# A nanobody interface with the vacuolar ATPase F subunit

The target was the F subunit of a vacuolar H+-transporting two-sector ATPase from Actinomycetes: MGRVAVIGERDLVTGWSLAGALVCPAEDPEQVRRAWRDLGPEVTVVILTAAADRSLGSGRVGRPLTVVIPE

The starting nanobody (VHH) was: EVQLLESGGGEVQPGGSLRLSCAASGFTFSSYFMSWYRQAPGKQREWVSIILTNGIALYAESVKGRFTISRDNAKNTLYLQMSSLRAEDTAVYYCARPRPGRLAFNPEHIAYWGQGTLVTVKP

Here is the predicted structure of the unmutated complex.
């Protein structure tokens, strides 16, 4: 059983709680990196706002799977 | 212009199955998350399911395990396979595309809706 988390600006991510996702508001790059670092091992998919994706960059190893919310 | 056209609704007995389709045009279908919503008589429109660009799907608790959302990007078509249908699933079902950069599960934030297709679960 894996969980889905969502990281990004509060007004873009809050509604994902209705889908059962772990909502992780993050308004700037340091908050994004902290949220990413603090994800539990149960999280298998992370949905990222475009800004959150840019903050994390391309250096991510293939777990967890990420999906970027289209701009 | 963006167009969404639902089909596949009808009458079904409890425990039955239906497959809904939504033909999309006027945008790059594969680049968007897509959703199903429904509206029962006298109720507000509510979120049912969303499918992400990579095919990962999420569901409202009330339909989890009974409904399956899918997409065929080559055909620009969104699907909802419904099984183990119950009276409470009776509603008009709508295909929806969220606004770019905003994924609200509140129907007030959806810019584009289909016309809806009626699903009636009868004894």
């Amino acid at each position: 059983m894996g969980r889905v988390a969502v990281i990004g600006e509060r007004d873009l991510v809050t509604g994902w709680s209705l889908a059962g996702a772990l909502v992780c508001p993050a308004e700037d790059p340091e908050q994004v990196r902290r949220a990413w670092r603090d994800l539990g091992p149960e999280v298998t998919v992370v949905i990222l706002t475009a800004a959150a994706d840019r903050s994390l960059g391309s250096g991510r190893v293939g777990r967890p799977l990420t999906v970027v919310i289209p701009e | 212009e963006v167009q969404l056209l639902e089909s596949g609704g009808g009458e079904v007995q409890p425990g039955g199955s239906l497959r809904l389709s939504c033909a999309a045009s006027g945008f790059t279908f594969s680049s968007y998350f897509m959703s199903w919503y429904r509206q029962a008589p006298g109720k507000q429109r509510e979120w049912v399911s969303i499918i992400l660009t990579n095919g990962i799907a999420l569901y409202a608790e009330s339909v989890k395990g009974r409904f399956t959302i899918s997409r065929d990007n080559a055909k620009n078509t969104l699907y909802l396979q419904m099984s183990s249908l119950r009276a409470e699933d009776t509603a008009v079902y709508y295909c929806a595309r969220p606004r770019p950069g905003r994924l609200a599960f509140n129907p007030e934030h959806i810019a584009y809706w289909g016309q809806g297709t009626l699903v009636t679960v009868k004894p």

The site was largely hydrophobic. The target contributed helical residues Gly15, Trp16, Leu18 and Ala19, strand residues Val4, Val45, Ile47 and Val67, and a terminal loop of Ile69, Pro70 and Glu71. All three starting CDRs met target Trp16, through binder Phe33, Ile50, Leu52, Leu58, Leu103 and Phe105. Numbering runs sequentially along each chain and follows no antibody scheme.

All structures and binding outcomes were predicted by computer from a model's assessment of the interface, and none was measured. Each design was built on and compared with the current lead, initially the starting nanobody.

## The aromatic contacts and the CDR2 edge

Design 1 combined F33Y in CDR1 with F105L in CDR3 and was predicted to impair binding severely. Binder Phe33 had rested against target Trp16, Val67, Ile69 and Pro70, while binder Phe105 covered target Gly15, Trp16, Leu18 and Ala19. Either adding a hydroxyl among nonpolar groups or removing a ring from the helix could have been costly, but no reliable pose emerged to distinguish them.

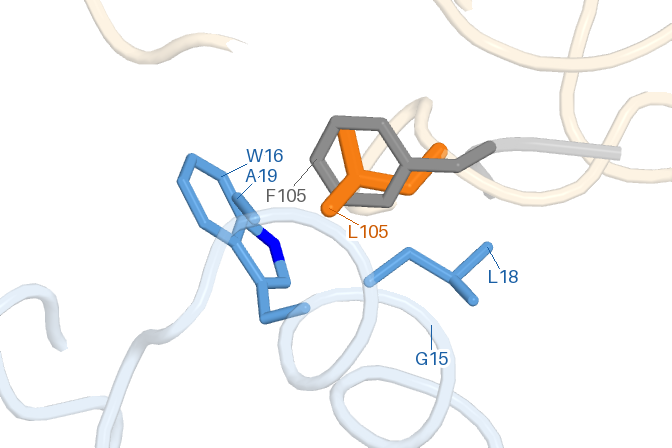
F105L with target Gly15, Trp16, Leu18 and Ala19, showing the old side chain in gray, the new one in orange and target residues in blue. Each close-up shows one of several predicted models, with close polar atoms joined by dashes; the description keeps to bonds found in a majority of the models.

Design 2, with I56T in CDR2, was a better predicted binder and became the current lead. Both side chains lay against target Val45. Threonine keeps isoleucine's branching but is smaller and more polar, which may have suited this edge of the site.

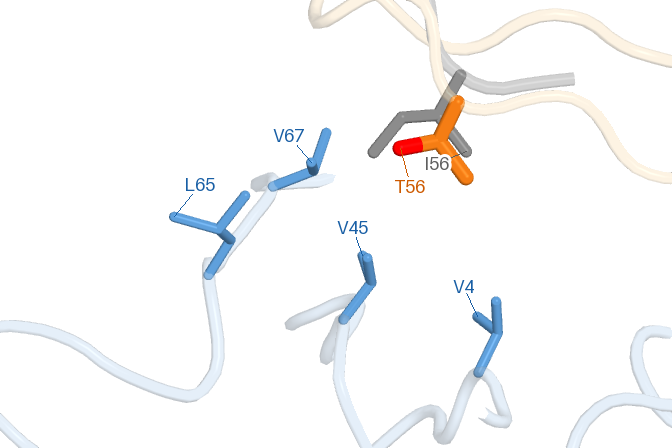
I56T beside target Val4, Val45, Leu65 and Val67.

F33M and the CDR2 substitution L58I made design 3 a far poorer predicted binder. Binder Leu58 had bridged target Val4, Trp16 and Ala19. Isoleucine moved the branch nearer the backbone, while methionine removed the ring at binder position 33. Either might have disturbed packing around target Trp16, though the complex could not be modelled with confidence.

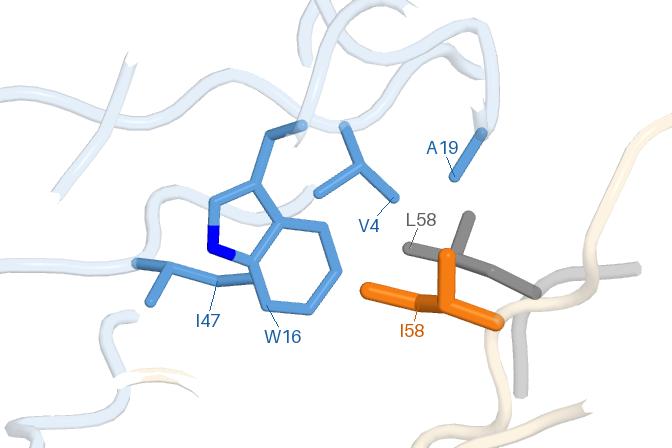
L58I among target Val4, Trp16, Ala19 and Ile47.

Design 4 carried F33I, L58F and F105Y, and predicted binding fell sharply. All three original side chains had touched target Trp16. Reshaping that enclosure on three sides plausibly spoiled the fit, but there was no dependable pose, and no single substitution could be blamed.

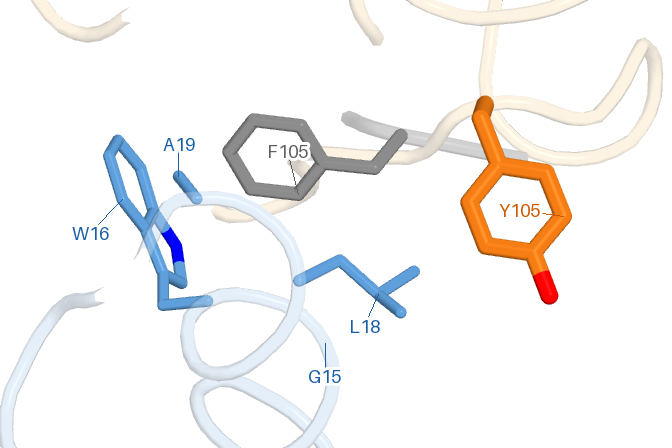
F105Y laid onto the earlier design's pose, with target Gly15, Trp16, Leu18 and Ala19.

## CDR1 and CDR3 along the helix and terminal loop

Y32L in CDR1 and P98S in CDR3, paired in design 5, were predicted to improve binding. Binder Tyr32 had made no stable contact, whereas Leu32 settled against target Pro70, a natural partner for an aliphatic side chain. Binder position 98 had no lasting contact before or after. The new packing offered one explanation, although serine could also have altered CDR3's flexibility. Both substitutions passed into the current lead.

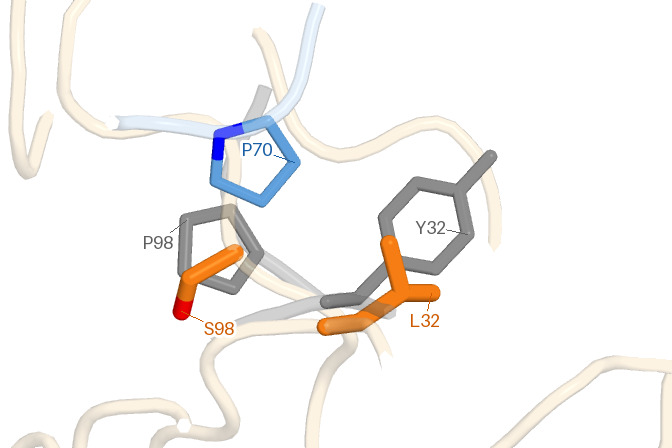
Y32L and P98S, shown with target Pro70.

Design 6 introduced T56S and F105N and was a much poorer predicted binder. Binder Thr56 by then only grazed target Val4 and Val45, and serine grazed Val45 alone. Binder Asn105 exchanged the ring's packing on target Gly15, Trp16 and Ala19 for a hydrogen bond to the Gly15 backbone. Binder Arg102 and Leu103 gained contacts with target Leu12 and Trp16, respectively. Lost nonpolar coverage of the helix probably outweighed these gains, though T56S may have contributed.

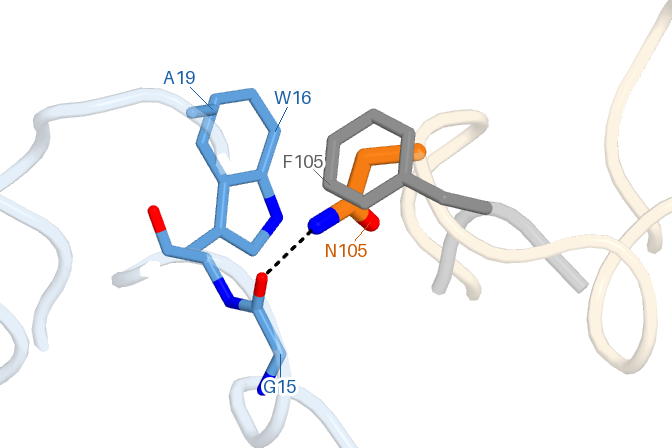
F105N facing target Gly15, Trp16 and Ala19.

In design 7, F33M alone was predicted to impair binding greatly. Of the phenylalanine's four target partners, methionine kept Trp16 and lost Val67, Ile69 and Pro70. Hydrophobicity alone therefore seemed insufficient: the broad, rigid ring apparently spanned helix, strand and loop in a way the flexible chain did not.

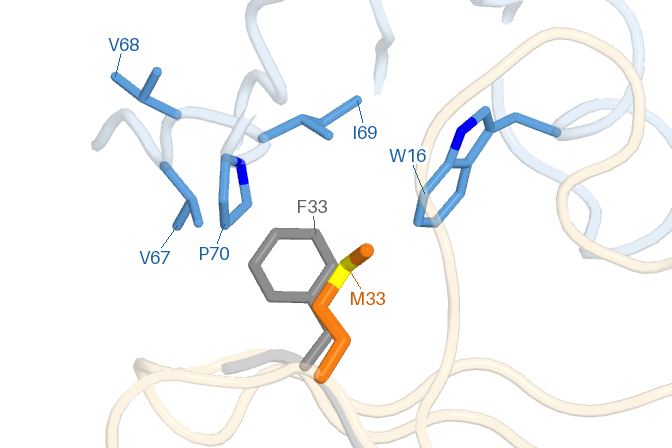
F33M with target Trp16, Val67, Ile69 and Pro70.

With F33H and the CDR3 substitution N106L, design 8 was a far poorer predicted binder. It yielded no trustworthy pose. Binder Asn106 had held no steady contact, so suspicion fell mainly on histidine, a smaller, polar ring replacing one in hydrophobic surroundings. An indirect effect of N106L remained possible.

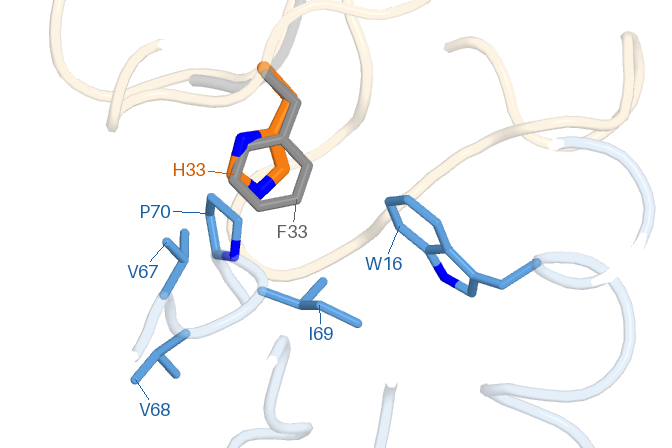
F33H overlaid on the earlier design's pose, near target Trp16, Val67, Ile69 and Pro70.

Design 9 joined I50L in CDR2 to G101Y and F105E in CDR3, with a large predicted loss of binding. Binder Ile50 had contacted target Trp16, and binder Gly101 had skimmed target Asp11, Leu12, Trp16 and Ile69. Tyrosine may have crowded that space, and glutamate would have put charge where binder Phe105 covered the nonpolar helix. The placement was too uncertain to check either idea.

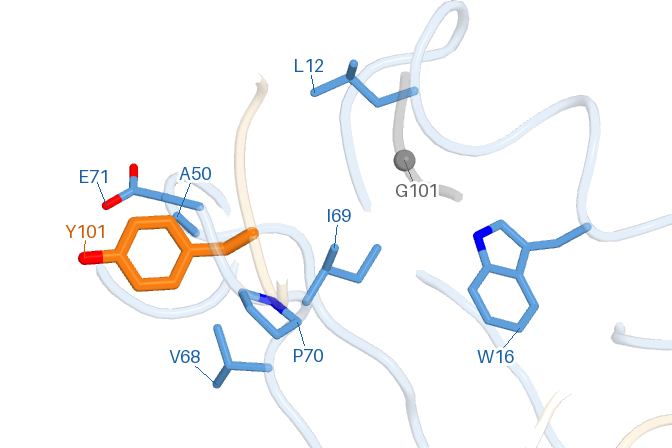
G101Y laid onto the earlier design's pose, with target residues including Leu12, Trp16, Ile69 and Pro70.

Design 10, S31L in CDR1, left predicted binding essentially unchanged. Serine and leucine each only brushed target Pro70, so the extra hydrocarbon found no new packing. The substitution was not kept.

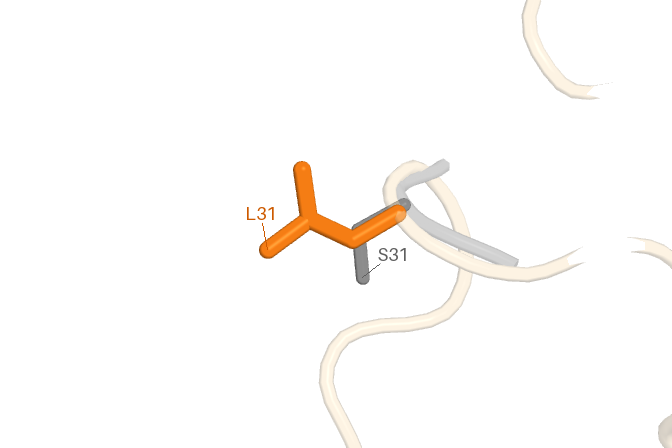
S31L, with no target residue near enough to be drawn.

## The target strands and the CDR3 loop

Design 11 paired the reversion T56I with R99A in CDR3 and was predicted to impair binding. Binder Ile56 pressed more fully against target Val45 than threonine had, and binder Phe105 gained target Leu18. Neither arginine nor alanine at binder position 99 held a stable contact. The contacts did not explain the decline.

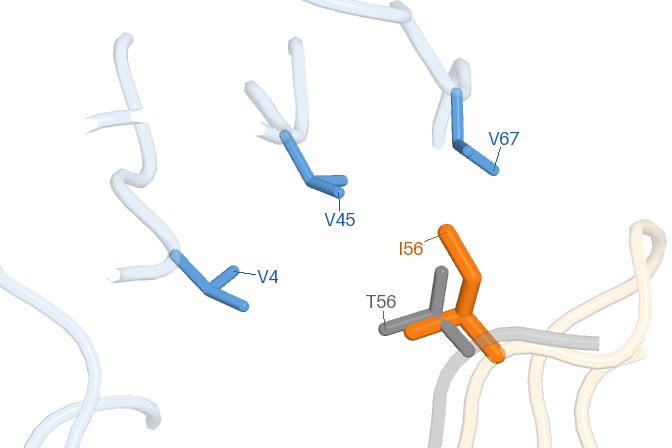
T56I next to target Val4, Val45 and Val67.

The reversion L32Y, with P100S and A104G in CDR3, made design 12 a poorer predicted binder. Restoring tyrosine removed binder Leu32's packing against target Pro70. Binder position 100 stayed without a steady partner, while binder Gly104 lightly touched target Gly15 and Trp16, where alanine had brushed only Trp16. Losing the leucine was a plausible cause, as was a looser CDR3.

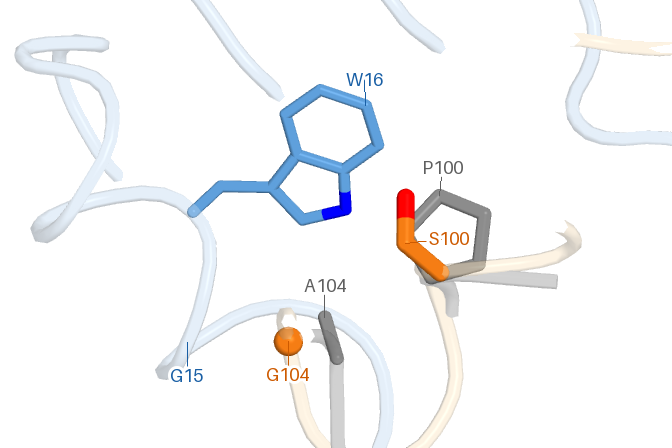
P100S and A104G with target Gly15 and Trp16.

Design 13 carried T56I by itself and was predicted to impair binding, mirroring design 2. Light contacts with target Val4 and Val45 gave way to firmer packing on Val45, while binder Leu58 lost target Val4. The larger side chain may have improved its own contact at the expense of the surrounding fit.

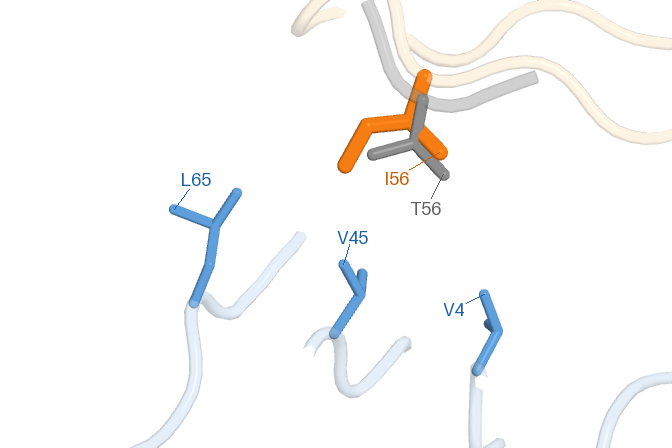
T56I alongside target Val4, Val45 and Leu65.

Two CDR2 substitutions, T53A and T56A, left design 14 a much poorer predicted binder. Binder position 53 still grazed target Val67, and binder Ala56 sat against target Val45, but binder Leu52 lost its hold on target Val67. The threonines may have helped position CDR2, although their effects were not separated.

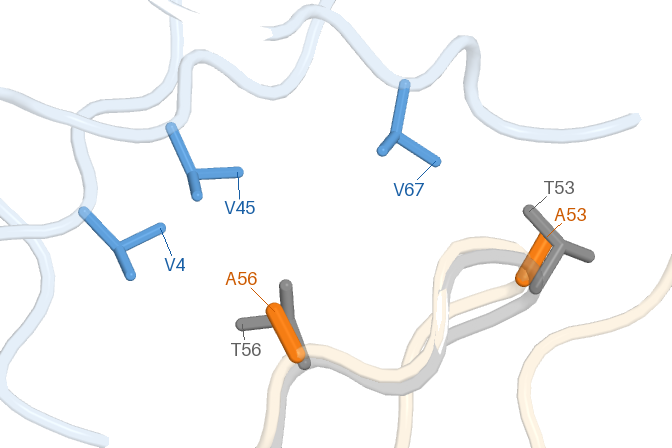
T53A and T56A with target Val4, Val45 and Val67.

Predicted binding dropped steeply in design 15, which combined F33H, T56I and A104S. No credible pose was obtained. Binder Ala104 had only skimmed target Trp16, so the likelier causes were the loss of binder Phe33's broad nonpolar contact and the return of Ile56, already unfavorable alone.

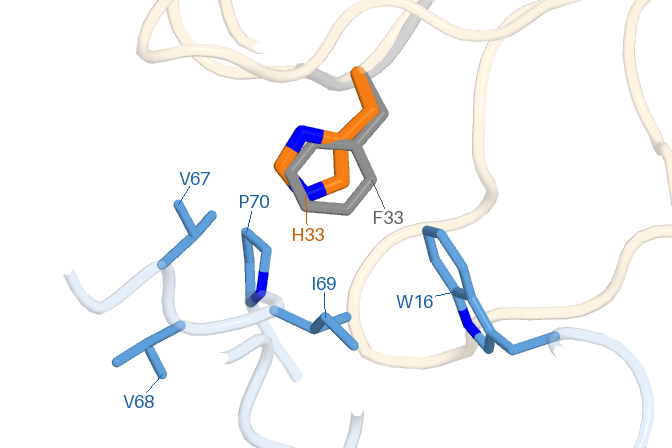
F33H superimposed on the earlier design's pose, with target Trp16, Val67, Ile69 and Pro70.

Design 16, with T56I and P100S, was a poorer predicted binder. Binder Ile56 again leaned on target Val45, and binder Ser100 made glancing contacts with target Ile69 and Pro70 that proline had lacked. Binder framework residue Trp47 gained target Leu18, but binder Asn54 lost target Val67. The result matched the other Ile56 reversions and said little about serine itself.

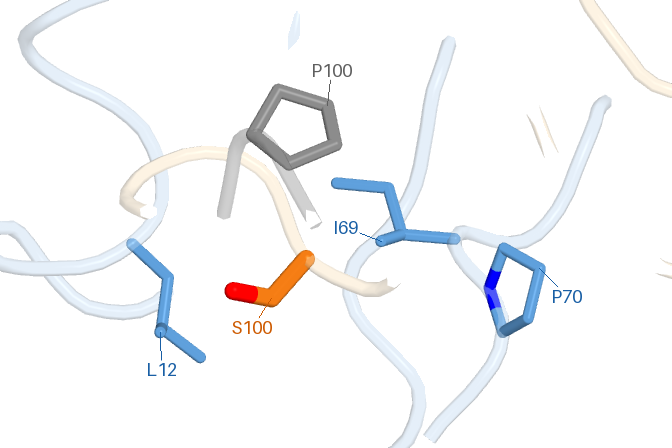
P100S with target Leu12, Ile69 and Pro70, the old binder laid onto the new pose.

Design 17 combined P100S, G101P and F105L and was predicted to improve binding, becoming the current lead. Binder Leu105 kept none of the phenylalanine's steady contacts. Instead, binder Pro101 lay against target Gly15, Trp16 and Leu18, replacing glycine's faint contacts, and binder Ser100 met target Trp16. Binder Trp47 gained target Leu18, while binder Arg99 packed against target Ile69 and hydrogen-bonded to the backbone of target Pro70. CDR3 appeared to have rearranged so that proline's nonpolar ring covered the helix, but no substitution could be credited alone.

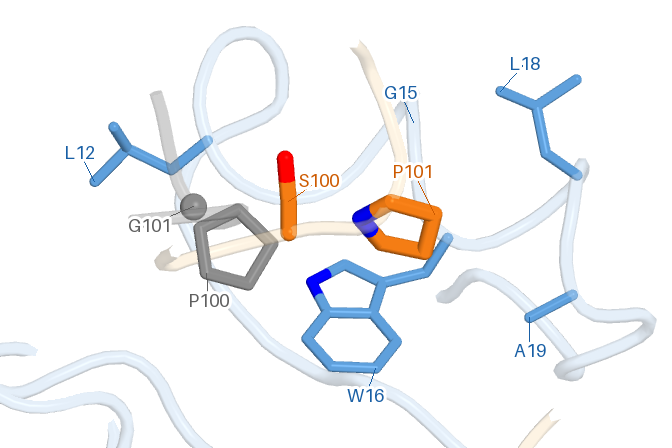
G101P and P100S with target Leu12, Gly15, Trp16, Leu18 and Ala19, the old binder laid onto the new pose.

## The interface as a whole

Design 17 was the best overall, a far better predicted binder than the start, with a confidently modelled interface. It carried Y32L, I56T, P98S, P100S, G101P and F105L.

Its sequence was: EVQLLESGGGEVQPGGSLRLSCAASGFTFSSLFMSWYRQAPGKQREWVSIILTNGTALYAESVKGRFTISRDNAKNTLYLQMSSLRAEDTAVYYCARSRSPRLALNPEHIAYWGQGTLVTVKP

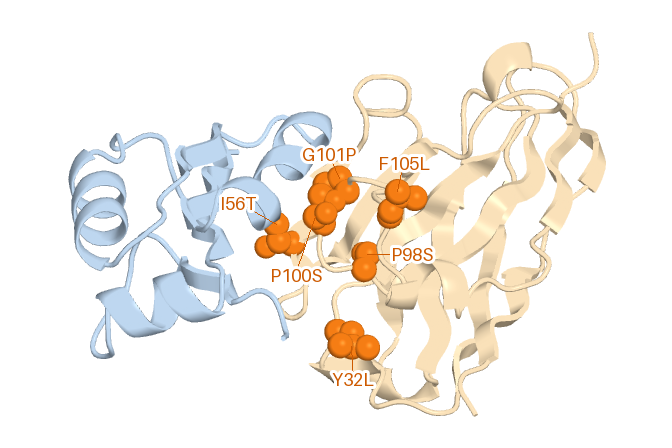
The final complex, with the target in pale blue, the binder in pale orange and side chains that differ from the start as orange spheres.

The predictions favored a hydrophobic enclosure around target Trp16, built from binder Phe33, Ile50, Leu52 and Leu58 together with CDR3. The evidence was strongest for Phe33, since every design replacing it fared far worse, though only methionine was tested alone. At the edges, they favored small, polar threonine over isoleucine at binder position 56 and, less certainly, aliphatic Leu32 against target Pro70.

The target helix appeared to need nonpolar cover, supplied either by binder Phe105 or by Pro101 in the loop that also engaged Arg99 and Ser100. The predictions argued against replacing binder Phe33, stripping both Thr53 and Thr56 to alanine, or making position 105 polar while nothing else covered the helix.